Engineering a nanobody against L-rhamnose mutarotase

The target is L-rhamnose mutarotase from Staphylococcaceae.

Target sequence: MRVELTKYRVKEGKSELVDEWVEYMHNHMDDVLMNLEGEKMFVETIFREAFNNVEYLYWYSVQDDVESDDAVSKTDLDEKHLEYWEKCIDKTFRPEDMKAEIVMIPERIKRAMNYSND

Starting nanobody, numbered sequentially along the chain: QVQLQESGGGLVQPGGSLRLSCAASGFTINKIILSWVRQAPGEGREWVSSIIISKGPAFYAKSVKGRFTIARDNVKNTLYLLMDSLKSDDTAVYYCAKQRGFRPGGGESWGQGTQVTVSS

Co-folded model of the target and the binder:
Amino acid sequence: MRVELTKYRVKEGKSELVDEWVEYMHNHMDDVLMNLEGEKMFVETIFREAFNNVEYLYWYSVQDDVESDDAVSKTDLDEKHLEYWEKCIDKTFRPEDMKAEIVMIPERIKRAMNYSND
Amino acid sequence: QVQLQESGGGLVQPGGSLRLSCAASGFTINKIILSWVRQAPGEGREWVSSIIISKGPAFYAKSVKGRFTIARDNVKNTLYLLMDSLKSDDTAVYYCAKQRGFRPGGGESWGQGTQVTVSS
């Protein structure tokens, strides 16, 4: 099991487009969850912060150590997601990968993550 | 088992060109989002380019747009990065990655990478 956190910077003036991006994902949650299930991504959470008049996104994930090699159905969701990424994320800011010092997951929850959804 | 193998790096002069290859095994590249990322010595990883294999749209970092082209060959199961007008700032180890989750370039199927060095 691997836990990751990465900080990205939002382009100046793109706050409303990020709102649209977040709303799009909410409106397509069934497809989002299907993609996560197919990739053994147990949790993916995006946090948003405003700091010193700059906005940041923090991308948090908990996933299986072994990435699935199964075909994942690619949909209009993935294309739309990459369009928002290209428009919203400031690529001149180098993403900051944060070290996970402690991962605290109750044993009952870890067992649920290891079960296949057969 | 999913594996990605990068090749095609080398030493070139500024203004030169290279073609990087990423051979995939254990999956078919026509189904996913693939990315090139690079890492210069002592720096974090920098996203370079992504392609949505099934639909064809390609996306580029501003620092490489107009100079680099991402391409695919589904018959050879291979991803390419065509690099033109190379600059010293392009010196890095280049990796290809399969997207996992919704974070572009966050995939973990990294090969050993291929070194690109641009020096006069």

The structures and binding effects described here, however plausible, are computed predictions rather than measurements.

Trial 1 makes the edit R100Y in CDR3, which is predicted to render the binder less potent at binding the target than the starting design. R100 hydrogen bonds to the backbone of the target's E39, K40 and D64 and rests against M41, Q63 and E67. Despite the target's nearby R2, this largely acidic patch probably suits a cation with several hydrogen bond donors better than an aromatic ring. The variant cannot be placed reliably on the target, and the starting design remains the current lead.

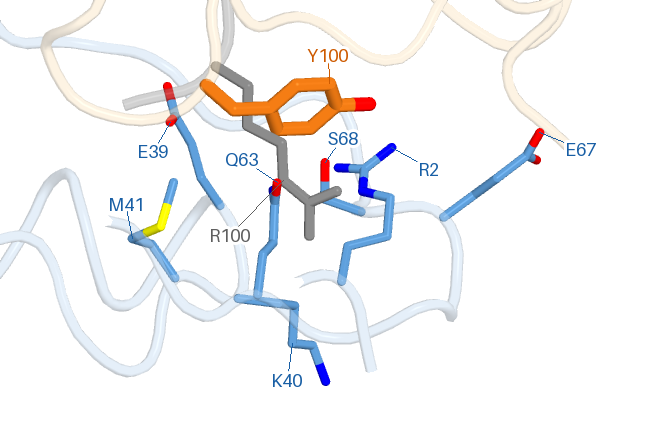
R100Y, with the old side chain in gray, the new one in orange and target residues, including R2, E39, Q63 and E67, in blue. Here and below, any dashes link polar atoms that lie close in one sampled model; a bond that most other predictions lack is treated as absent in the text.

Trial 2 combines G101I and E108Y in CDR3, which seem to diminish predicted affinity. In the current lead, the backbone of G101 hydrogen bonds to the target's E39, while E108 sits near the like-charged target residue E4. Tyrosine could relieve that repulsion, but the variant has no dependable binding geometry, and this trial cannot separate the two edits.

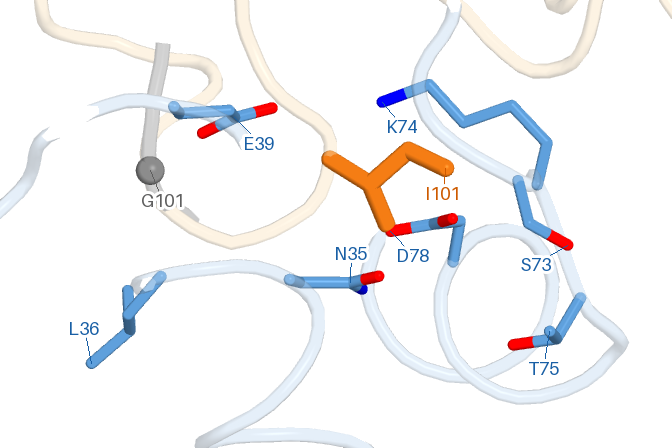
G101I near target residues N35, L36, E39 and D78, with the variant laid onto the earlier design's pose.

Trial 3 engineers G101I alone into the current lead, and predicted binding loosens. The isoleucine is therefore enough to do harm. Its contacts are uncertain, but a branched side chain may crowd the spot where glycine brings its backbone up to the target's E39.

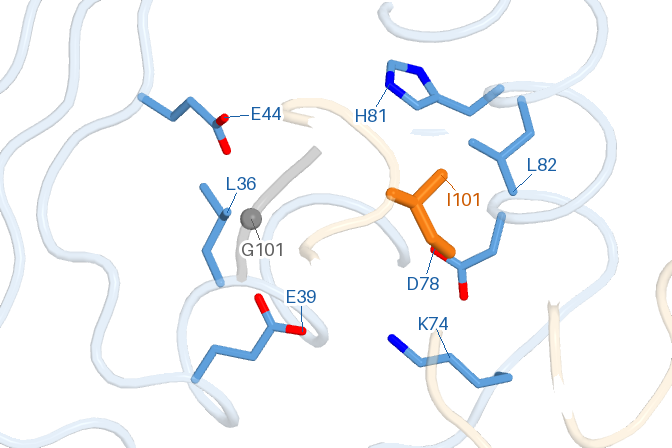
G101I near target residues L36, E39, E44 and H81, with the variant laid onto the earlier design's pose.

In trial 4, K31E in CDR1 is expected to leave the binder about as potent as the current lead. K31 touches the target's A71, whereas E31 touches its S73. Neither forms a salt bridge, which may be why reversing the charge matters so little. The edit is not kept.

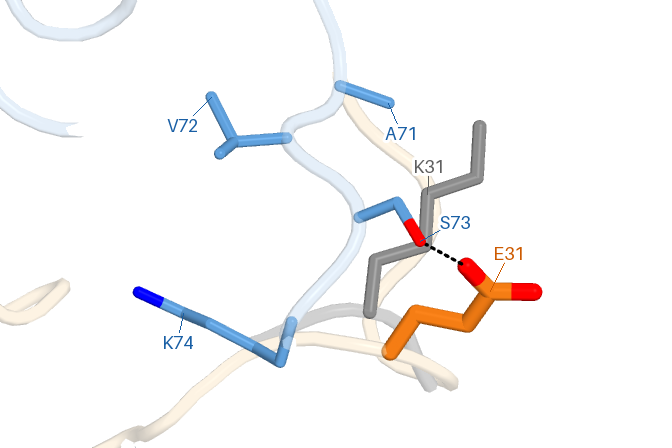
K31E beside target residues A71, V72, S73 and K74.

In trial 5, I52Y in CDR2 appears to lower computed affinity. I52 lies against D78, E79 and L82 on a target helix. The tyrosine variant finds no clear placement, and its larger ring plausibly fits this surface less well than a compact aliphatic group.

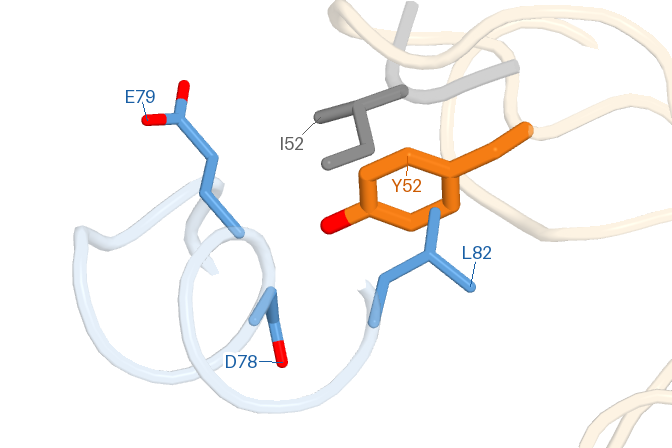
I52Y with target residues D78, E79 and L82.

Trial 6 introduces R103I into CDR3, which weakens modelled binding. R103 reaches the target's strands, forming a salt bridge with E4, hydrogen bonding to T6 and leaning on Y8 and W59. The new contacts are unresolved, but isoleucine's side chain can supply neither polar interaction, a likely reason for the loss.

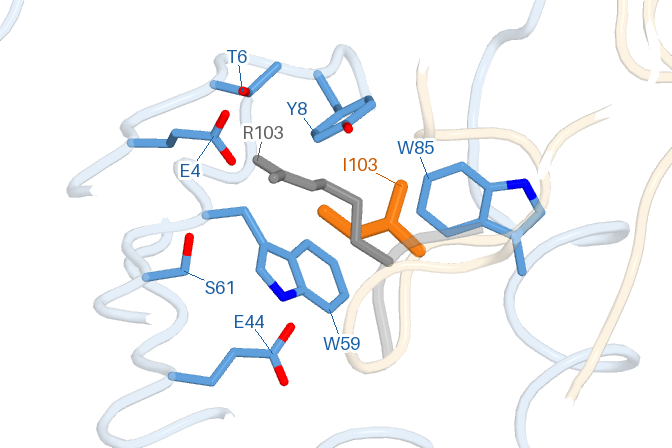
R103I among target residues E4, T6, Y8 and W59.

Trial 7 pairs K31W with K98S, and the binder is predicted to be less potent than the current lead. K31 contacts the target's A71, and K98 in CDR3 forms a salt bridge with the target's E67. Serine cannot keep that bridge, and tryptophan adds considerable bulk. With no trustworthy model of the complex, either could be responsible.

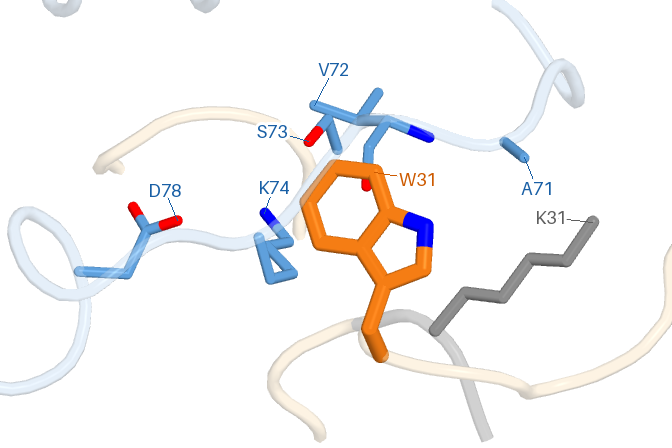
K31W near target residues A71, S73 and K74, with the variant laid onto the earlier design's pose.

In trial 8, F102E in CDR3 seems to reduce predicted affinity. F102 nestles among the target's M25, V32, N35, L36, E44, L77 and H81, and its backbone hydrogen bonds to E44 and H81. The variant's placement is uncertain, but glutamate would presumably pay heavily for burying a charge in this largely hydrophobic pocket, next to another acid.

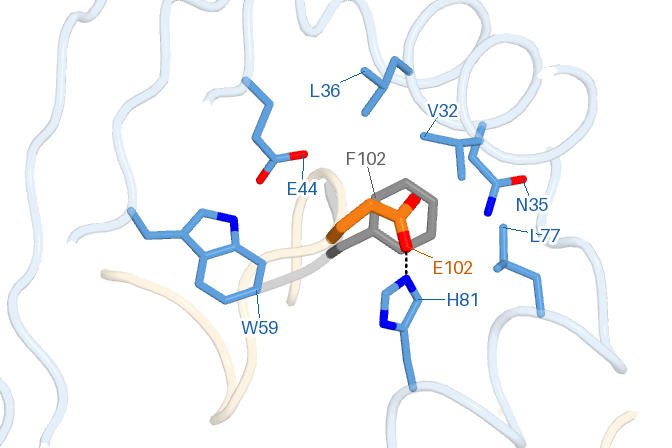
F102E among target residues V32, L36, E44, L77 and H81.

Trial 9 builds G101Y into the current lead and loosens computed binding. Whether the backbone hydrogen bond to the target's E39 survives is unknown, since no reliable complex emerges. An aromatic ring fares poorly here just as a branched chain does, suggesting a need for glycine's small size or backbone freedom.

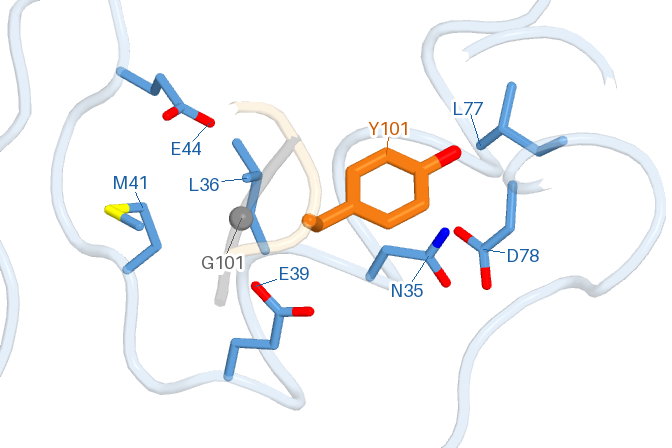
G101Y with target residues N35, L36, E39 and M41.

In trial 10, K55F and G101L are expected to make the binder less potent than the current lead. K55 in CDR2 forms salt bridges with the target's D76 and E79, which phenylalanine cannot do, while leucine adds bulk where G101 meets the target's E39. Both edits could hurt, but their shares and their new contacts are unknown.

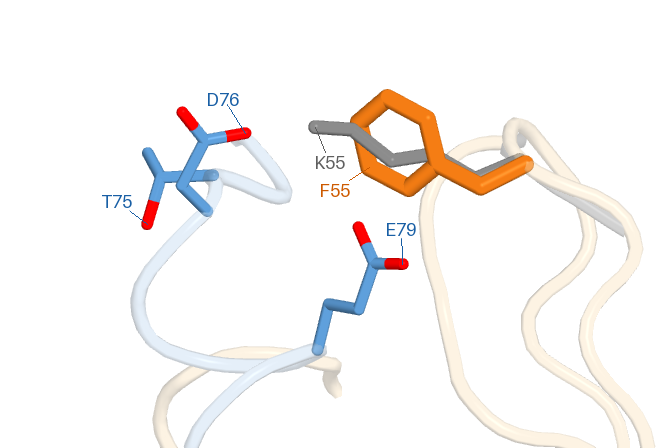
K55F near target residues T75, D76 and E79, with the variant laid onto the earlier design's pose.

In trial 11, G105P in CDR3 seems to enhance predicted affinity. G105 has no lasting target contact, whereas P105 rests against the target's W85. Proline probably adds nonpolar contact and stiffens the loop. The binder's framework also engages: G44 makes a backbone hydrogen bond and E46 a salt bridge to the target's R94, and R45 pairs with the target's D97. The binder's K31 loses its contact with A71 of the target, and R100 its bonds to the target backbone at E39 and K40. This variant becomes the current lead.

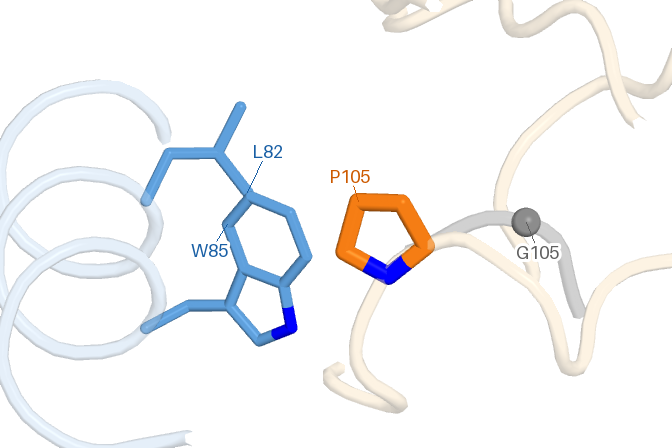
G105P beside target residues L82 and W85.

Trial 12 places P104D in the current lead and greatly loosens predicted binding. P104 in CDR3 sits against the target's Y8, W59 and W85, with a backbone hydrogen bond to Y8. The variant has no well-defined placement. Aspartate likely suits this aromatic cluster poorly, and it also removes proline's constraint on the loop.

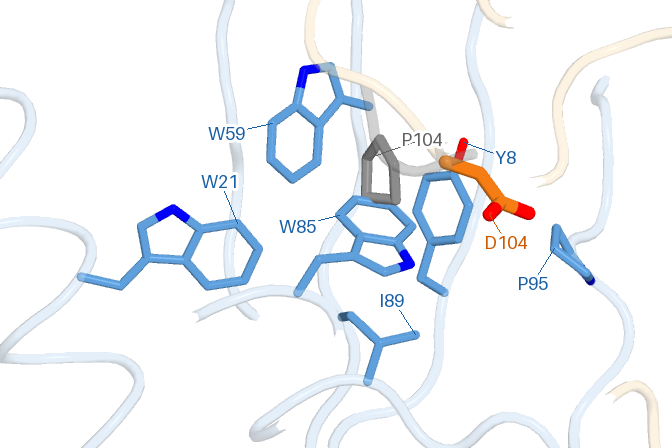
P104D among target residues Y8, W59, W85 and I89.

In trial 13, G101H is predicted to render the binder far less potent than the current lead. G101 still hydrogen bonds to the target's E39 in the lead, but the histidine variant cannot be positioned with confidence. A polar ring thus joins the disfavored replacements, consistent with a constraint on space or backbone shape.

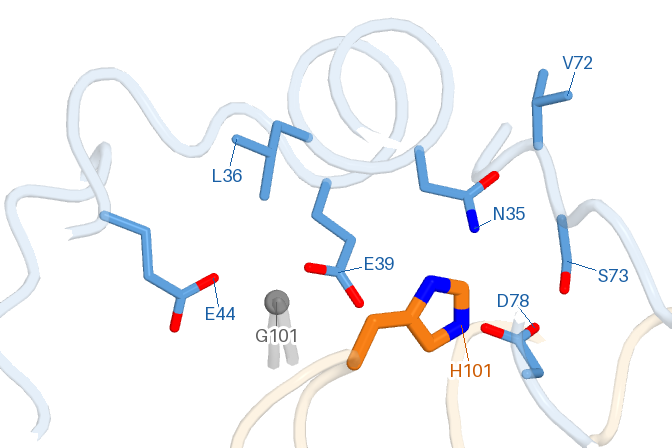
G101H with target residues N35, L36, E39 and E44.

In trial 14, G107I in CDR3 appears to diminish modelled affinity. G107 only grazes the target's Y8, and I107 finds no stable partner. The binder's R103 gains a hydrogen bond to the backbone of target W59, and P104 a contact with target I89, but framework residues E43 and G44 lose their hold on target R94. The cost may therefore be indirect, through how the binder sits.

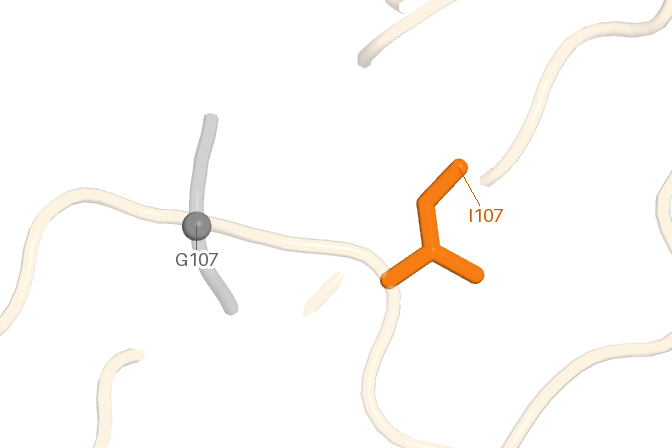
G107I, with the old binder laid onto the new pose and no target residue close enough to draw.

Trial 15 engineers R100H and R103Y into the current lead, weakening predicted binding. H100 makes only a hydrogen bond to the target's E4, where R100 has a salt bridge, and loses the target's Q63. Y103 retains the target's E44, W59 and S61 but gives up the bridge to E4, the bond to T6 and the contact with Y8. The binder shifts, and its P104 loses the hydrogen bond to target Y8. Removing both cations near E4 is a plausible cause, though neither edit is isolated.

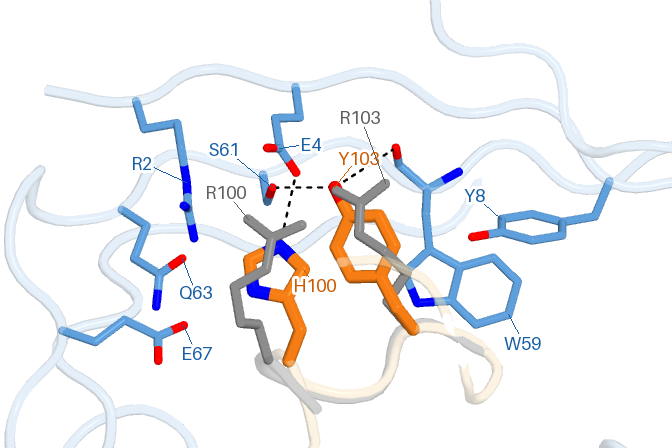
R103Y and R100H with target residues R2, E4, W59, S61 and Q63.

In trial 16, G101R and R103L are expected to leave the binder much less potent than the current lead. Arginine puts a long side chain where G101 approaches the target's E39, and leucine cannot reproduce the polar links from R103 to the target's E4, T6 and S61. No credible complex is obtained, and both edits may contribute.

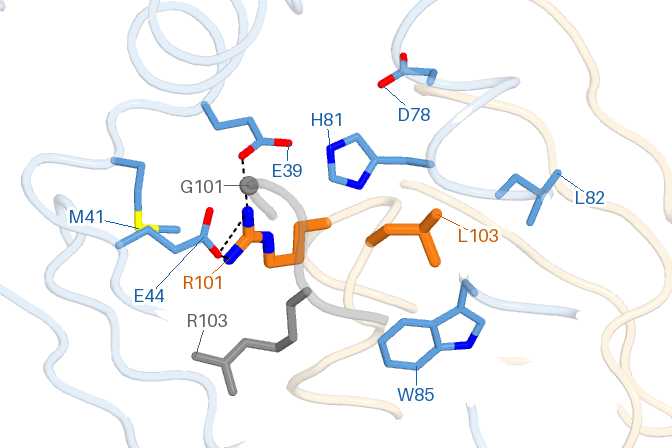
R103L and G101R with target residues E39, E44, H81 and W85.

In trial 17, P57K in CDR2 seems to raise computed affinity. P57 merely brushes the target's E79, whereas K57 forms salt bridges with both E79 and E83. A long cation appears well matched to these acids, one helical turn apart. Elsewhere, the binder's R100 trades its bridge to target E4 for bonds to the target backbone at E39 and D64, and a few packing contacts change. P57K is carried forward with G105P in the current lead.

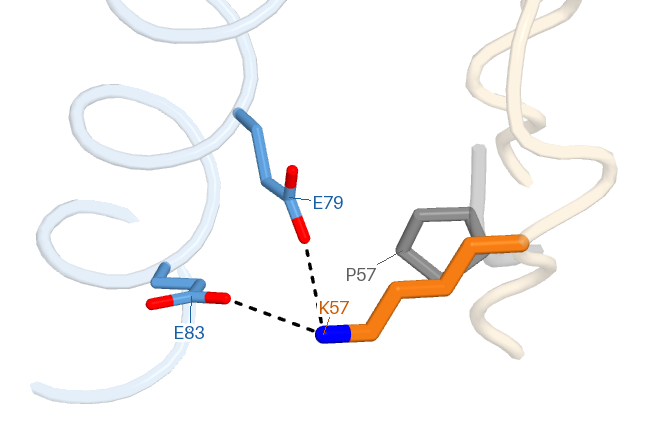
P57K beside target residues E79 and E83.

Trial 18 introduces I52D into the current lead and loosens modelled binding. I52 lies against the target's E79 and L82, while D52 loses that packing and brings a negative charge close to E79. Taken with I52Y, this suggests that the position needs a nonpolar side chain of moderate size.

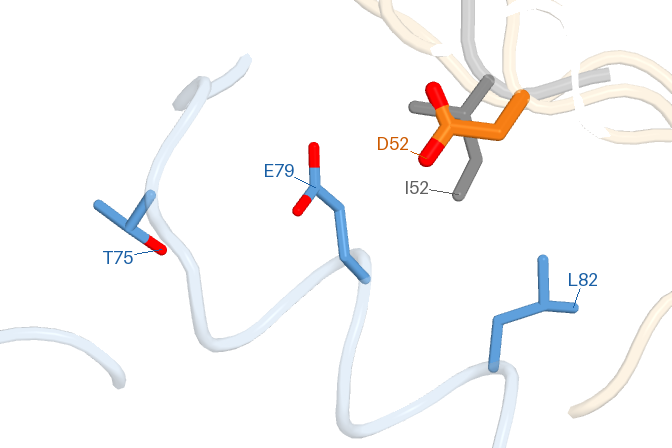
I52D with target residues T75, E79 and L82.

In trial 19, I32A and R103K together are predicted to render the binder more potent than the current lead. Position 32 in CDR1 has no persistent target contact before or after. K103 keeps arginine's salt bridge to the target's E4, hydrogen bonds to T6 and E44 and packing against W59. It adds packing against T6 but drops the bonds to S61 and the backbone of E4 and W59. The binder's P104 gains a backbone hydrogen bond to target Y8, while its E108 comes near the like-charged E4. These mixed changes do not clearly explain the gain, and neither edit can take sole credit. Both are kept.

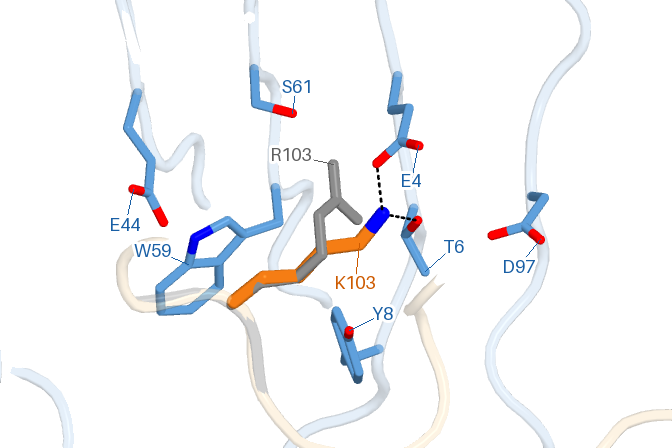
R103K among target residues E4, T6, E44, W59 and S61.

The best design overall carries I32A, P57K, R103K and G105P. It is predicted to bind far better than the starting design, with a confidently modelled interface.

Final sequence: QVQLQESGGGLVQPGGSLRLSCAASGFTINKAILSWVRQAPGEGREWVSSIIISKGKAFYAKSVKGRFTIARDNVKNTLYLLMDSLKSDDTAVYYCAKQRGFKPPGGESWGQGTQVTVSS

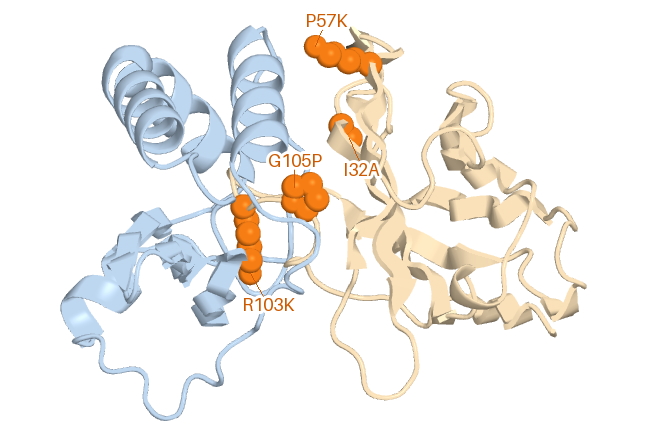
The whole final complex, with the target in pale blue, the binder in pale orange and the side chains that differ from the start as orange spheres.

For this target, the predictions favor an interface centered on the binder's CDR3. They favor arginine at 100 for hydrogen bonds to the target backbone, glycine at 101, and phenylalanine at 102 in the hydrophobic pocket. Position 103 suits a long cation facing the target's E4, with lysine, tested only alongside I32A, in the best design. Prolines at 104 and 105 suit the aromatic surface around the target's W85.

Along the target's acidic helix, the predictions favor lysines at binder positions 55 and 57, paired with D76, E79 and E83, while the binder's nonpolar I33, I52 and F59 cover the target's L82. Further modelled salt bridges link the binder's K98 to target E67, and its framework E43, R45 and E46 to the target loop bearing R94 and D97.

In the binder, the predictions argue against bulky replacements at 101 or 107, acids at 52, 102 or 104, tyrosine at 52, and loss of positive charge at 100 or 103.